Antibody substitutions against a carboxymuconolactone decarboxylase-like protein

A surface that mixes oily side chains with charged and polar ones poses a chemical problem: a binder must cover the first without stranding the others away from water or a partner. This mostly helical site, on a carboxymuconolactone decarboxylase-like domain-containing protein from Lactobacillales, is such a surface.

Target sequence: MEDRYSQGFNKMESQLGESGKSILASFPEKFEDIGKYILEFVFADLGGRNILEDKYREMITIVSLISQGDTANQLKLHISCALDAGLTENEVAETIIQCVPHVGFPKVLNAISIASFVFEQRNEDENE

Starting antibody Fv: VH: QVQLVQSGAEVKKPGASVKVSCKASGYTSTNYFRHWVRQAPGQGLEWIGYIFIRGGVTYYNQKFKNRVTMTRDTSTSTAYMELSRLRSEDTAVYYCARLTITLFREGSPQYIWGQGTTLTVSS VL: DIQMTQSPSSLSASVGDRVTITCKASQSLYSFFINYLNWYQQKPGKAPKLLIYAGSNLQSGVPSRFSGSGSGTDFTLTISPVQAEDFATYYCQQSYKLPYTFGAGTKLELK

All structures and binding effects here are computed predictions, not experimental measurements. Numbering is sequential along each chain. Binder residues carry VH or VL, and all others belong to the target. Each step modifies the parent sequence, the best design so far.

1. VL S95, in CDR-L3, only grazes target E18. After VL S95I, how well is the antibody predicted to bind? Probably about as well as before, so the parent sequence stands. Isoleucine also just brushes E18, and a new contact between VL F32 and K76 brings no evident benefit.

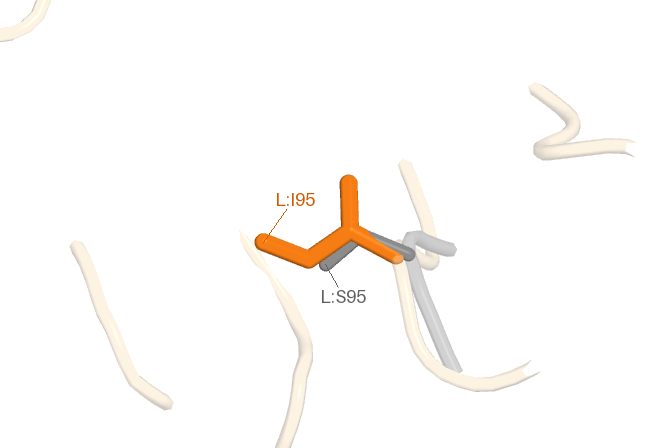
VL S95I, with the old side chain gray and the new one orange; target residues, blue in other close-ups, are too distant to be drawn. Here and below, any dashes link polar atoms that lie close in one sampled model; the text goes by what most predictions agree on, which may be fewer bonds.

2. VH R105, in CDR-H3, rests on S26 and hydrogen-bonds to the backbone of S26 and F27. Would VH R105K be expected to raise or lower binding? Most likely neither, and arginine stays. Lysine scarcely reaches S26, and VH T30 loses its backbone bond to E32, suggesting that these bonds add little.

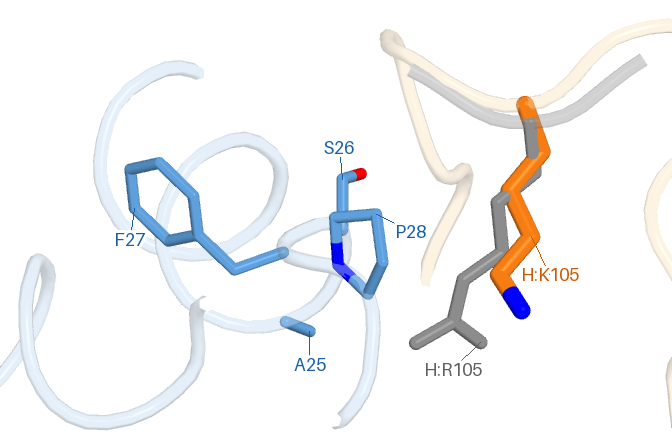
VH R105K beside target A25, S26, F27 and P28.

3. VL Y100, in CDR-L3, lies against E18 and hydrogen-bonds to it. How does VL Y100K alter recognition of the target? Predicted recognition worsens greatly, and tyrosine is kept. The variant cannot be placed reliably, but an opposite charge seems a poor replacement for a ring and hydroxyl beside this glutamate.

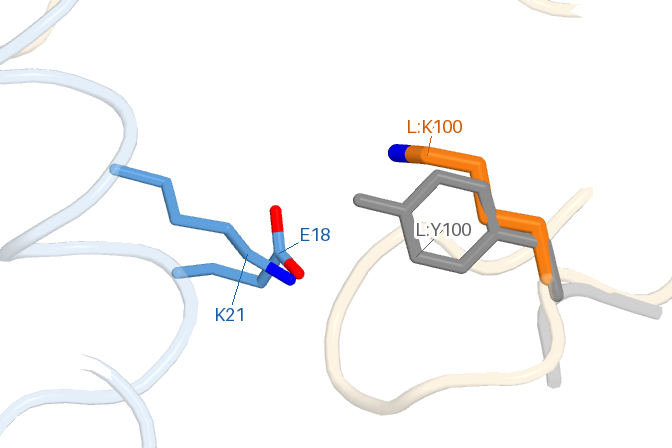
VL Y100K overlaid on the parent's pose, with target E18 and K21.

4. VH I101 hydrogen-bonds to S22 through its backbone. How well is the antibody expected to bind with VH I101T? Probably much as before, and the substitution is set aside. Threonine skims S22, while packing of VH Y50 on F9 and VH F104 on I23 drops away, apparently at little cost.

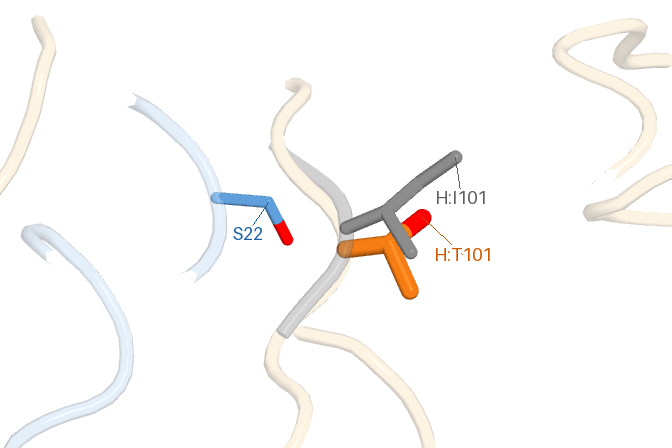
VH I101T beside target S22.

5. VH G55 sits at the edge of Y5, and VH F104 packs against I23, S26 and F27. Would VH G55T with VH F104H be predicted to raise or lower binding? A sharp drop is expected, so neither is kept. No dependable pose emerges. Histidine may be too polar for this patch, or threonine may strain a loop that needs glycine; the pair cannot separate these explanations.

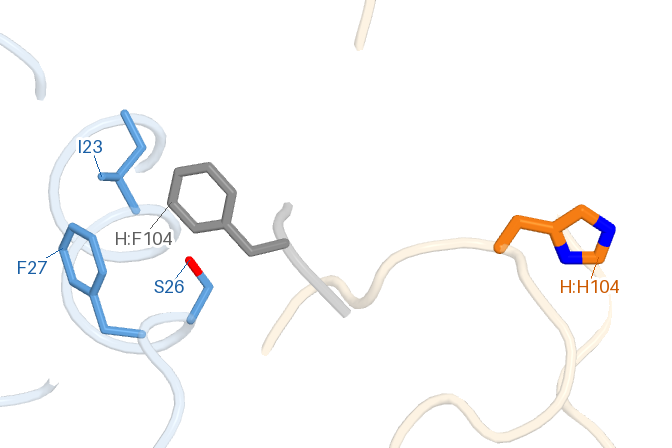
VH F104H overlaid on the parent's pose, with target I23, S26 and F27.

6. VL S28, in CDR-L1, makes glancing contact with D125. How does VL S28T alter recognition? It is predicted to stay about the same, and serine remains. Threonine is equally peripheral, so its extra methyl group presumably finds little to cover.

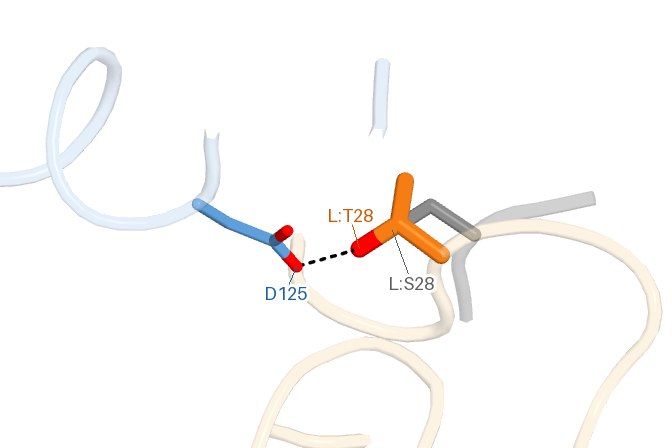
VL S28T beside target D125.

7. VH S29, in CDR-H1, hydrogen-bonds to E32. After VH S29N, how well is the antibody predicted to bind? Probably about as well as the parent sequence, which is retained. Asparagine packs against E32 instead, and VH N31 loses its bond to the L24 backbone. Neither hydrogen bond appears decisive.

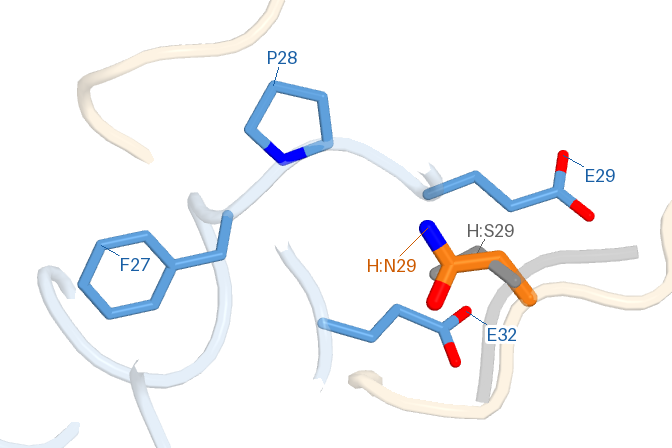
VH S29N beside target F27, P28, E29 and E32.

8. VH F52, in CDR-H2, presses against F9 and L24. Would VH F52L be expected to raise or lower binding? Raise it, most likely, and this variant becomes the parent sequence. Leucine contacts Y5 and F9, VH R54 settles against Y5, and VH T100 meets K21. The VH N31 bond to L24 disappears, as does packing of VH R54 on D33 and VH L103 on I23. A smaller hydrophobic side chain may let the loop fit the two target rings more snugly.

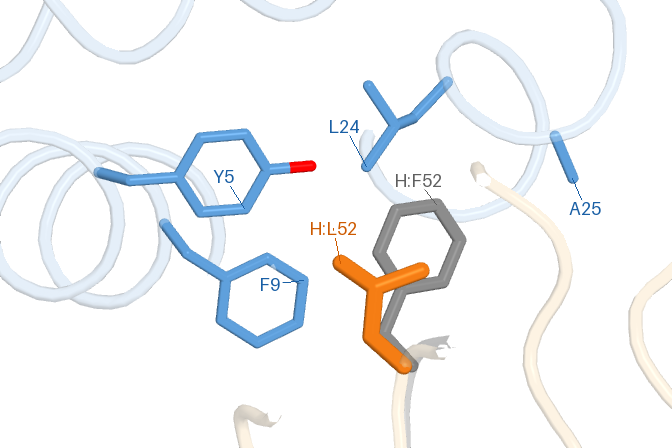
VH F52L beside target Y5, F9, L24 and A25.

9. In CDR-H1, VH Y27 leans on E29, and VH F33 on F9 and K21. How do VH Y27R and VH F33Y together alter recognition? It is predicted to worsen, and both are dropped. The new contacts are uncertain. The cause could be a lost ring beside E29, a hydroxyl forced into nonpolar packing, or both.

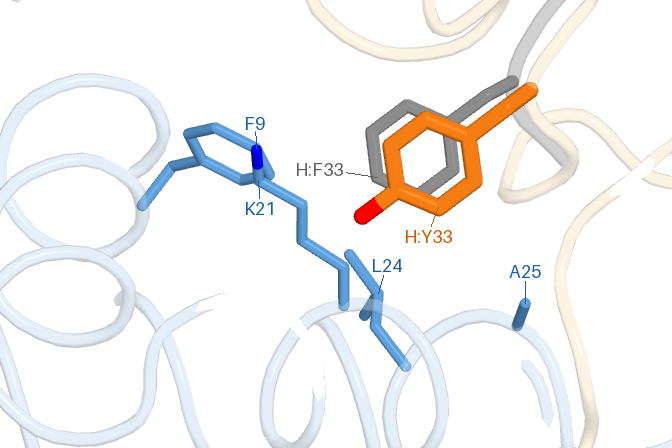
VH F33Y beside target F9, K21, L24 and A25.

10. VL Y100 still offers E18 its ring and hydrogen bond. Would VL Y100R be predicted to raise or lower binding? A large fall is expected, so tyrosine stays. Arginine, like lysine, yields no trustworthy pose. Both results suggest that tyrosine's shape and bonding geometry matter more here than complementary charge.

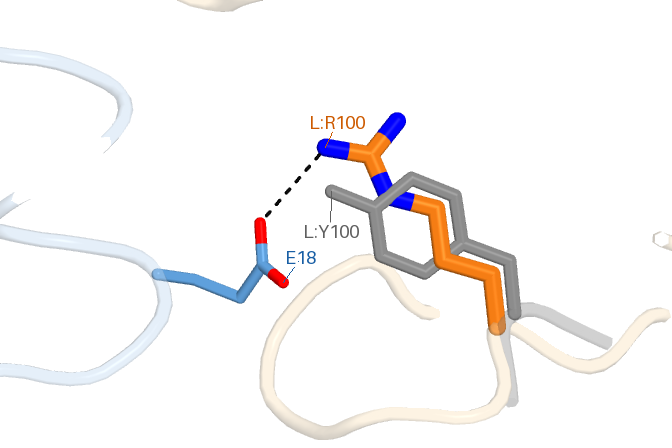
VL Y100R beside target E18.

11. VH Y27 contacts E29, while VH L103 rests on S22 and makes backbone hydrogen bonds to S22 and S26. After VH Y27K and VH L103Y, how well is the antibody expected to bind? Probably far less well, and neither is carried forward. The complex cannot be modelled with confidence. Tyrosine may crowd CDR-H3, though this step also shares the loss of VH Y27 with step 9.

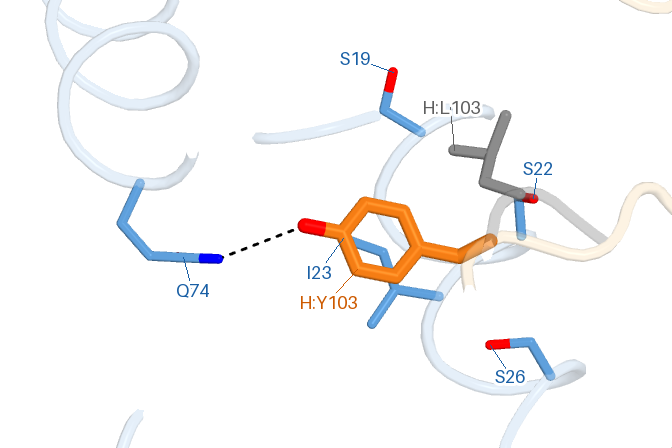
VH L103Y beside target S19, S22, I23, S26 and Q74.

12. VL Y96, in CDR-L3, hardly reaches E18. How does VL Y96N alter recognition? Predicted recognition improves greatly, giving a new parent sequence. Asparagine makes no persistent target contact, so the contacts do not explain the gain. An effect on loop shape is one possibility.

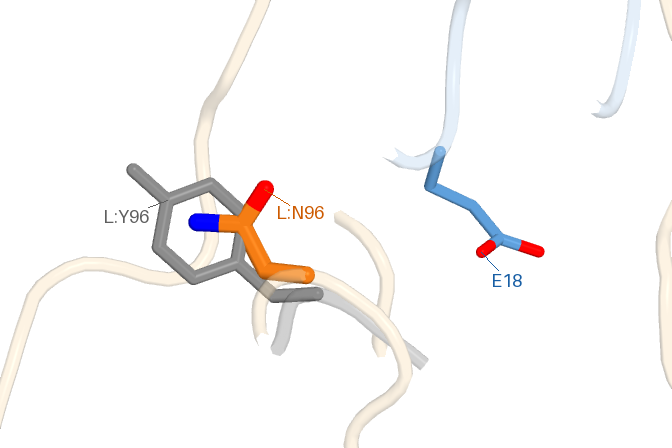
VL Y96N beside target E18.

13. VH Y50 packs against F9 and K21, while VL Y30 hydrogen-bonds to Q121 and lies on D125. Would VH Y50A with VL Y30A be expected to raise or lower binding? The pair is predicted to lower it steeply, so both tyrosines stay. VH A50 has no lasting contact, and VL A30 keeps only D125. VH Y59 now meets F9 and K21, and VH L103 meets I23, but this apparently cannot compensate. Either missing ring could account for most of the loss.

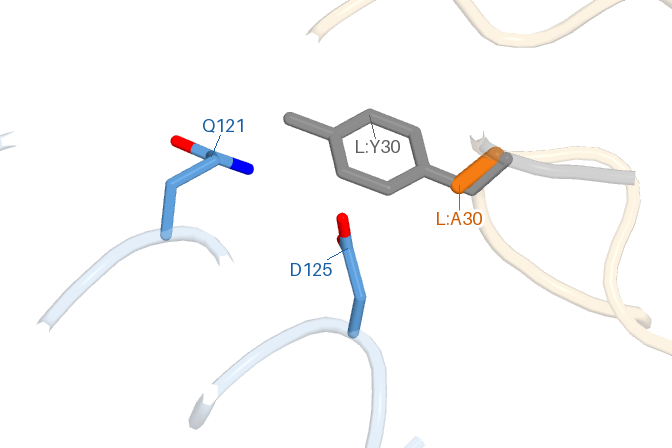
VL Y30A beside target Q121 and D125.

14. VL F33 nestles among K76, F117, V118 and Q121, and VL S95 now rests on E18. After VL F33N and VL S95Y, how well is the antibody predicted to bind? Probably much less well, and the pair is discarded. VL N33 only skims F117 and Q121, and VL Y95 grazes E18. VH I101 trades its S22 bond for packing, VH T100 leaves K21, and VH T102 leaves A25. Lost hydrophobic burial is a plausible cause, though the added tyrosine may contribute.

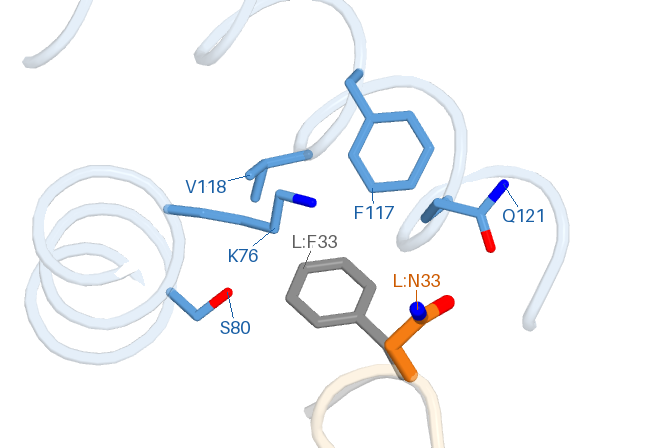
VL F33N beside target K76, S80, F117, V118 and Q121.

15. VH T102 sits against A25 and S26. How does VH T102L alter recognition? Little change is predicted, and threonine remains. Leucine covers the same residues, suggesting that this spot neither needs a hydroxyl nor rewards extra bulk.

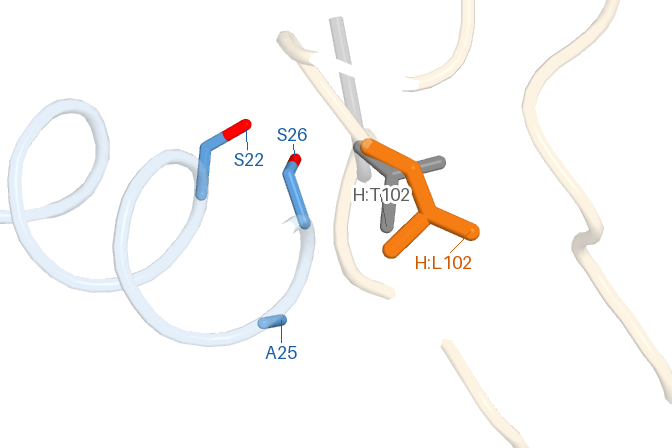
VH T102L beside target S22, A25 and S26.

16. VL Y36 packs against E18 and hydrogen-bonds to the side chain and backbone of S19, while VL L98 brushes E13 and K21. Would VL Y36W with VL L98D be expected to raise or lower binding? Raise it, most likely, and both are kept. Tryptophan spreads across E18, S19 and S22 without those bonds. Aspartate forms a salt bridge with K21, despite like charges nearby at E13 and E18. VL F33 also reaches S80, and framework residue VL S71 hydrogen-bonds to E128. Broader packing, the salt bridge or both may explain the gain.

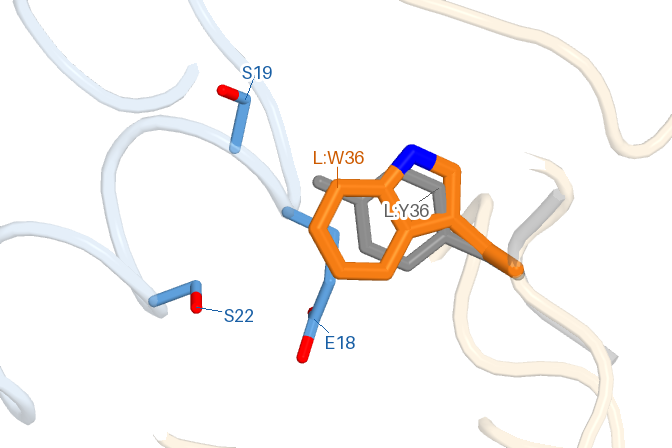
VL Y36W beside target E18, S19 and S22.

The best design overall carries VH F52L, VL Y36W, VL Y96N and VL L98D. It is predicted to bind far better than the start, with a confidently modelled interface.

Its sequence: VH: QVQLVQSGAEVKKPGASVKVSCKASGYTSTNYFRHWVRQAPGQGLEWIGYILIRGGVTYYNQKFKNRVTMTRDTSTSTAYMELSRLRSEDTAVYYCARLTITLFREGSPQYIWGQGTTLTVSS VL: DIQMTQSPSSLSASVGDRVTITCKASQSLYSFFINWLNWYQQKPGKAPKLLIYAGSNLQSGVPSRFSGSGSGTDFTLTISPVQAEDFATYYCQQSNKDPYTFGAGTKLELK

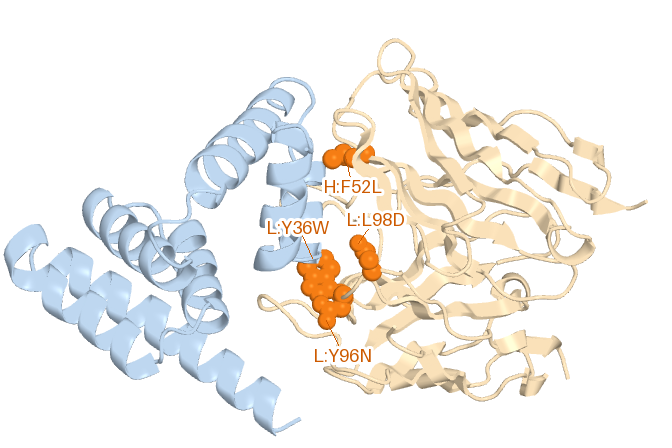
The whole final complex, with the target pale blue, the binder pale orange and side chains that differ from the start as orange spheres.

Against this target, the predictions favor hydrophobic cover in several regions. VH F33, VH Y50, VH L52 and VH V57 surround F9, with leucine preferred to phenylalanine at VH 52. VH F104 covers I23, VL F32 meets L16 and L77, and VL F33 meets F117 and V118. Rings also suit the polar parts: VL Y100 bonds to E18, and VL Y30 to Q121. VL W36 over S19 and VL D98 beside K21 are favored as a pair, and asparagine is preferred to tyrosine at VL 96, just off the interface.

The predictions argue most directly against replacing VL Y100 with a positive residue, even beside an acid. Paired substitutions give less certain warnings against shrinking the contacting rings or making them more polar, putting a positive charge at VH 27, and adding bulk at VH 55 or VH 103.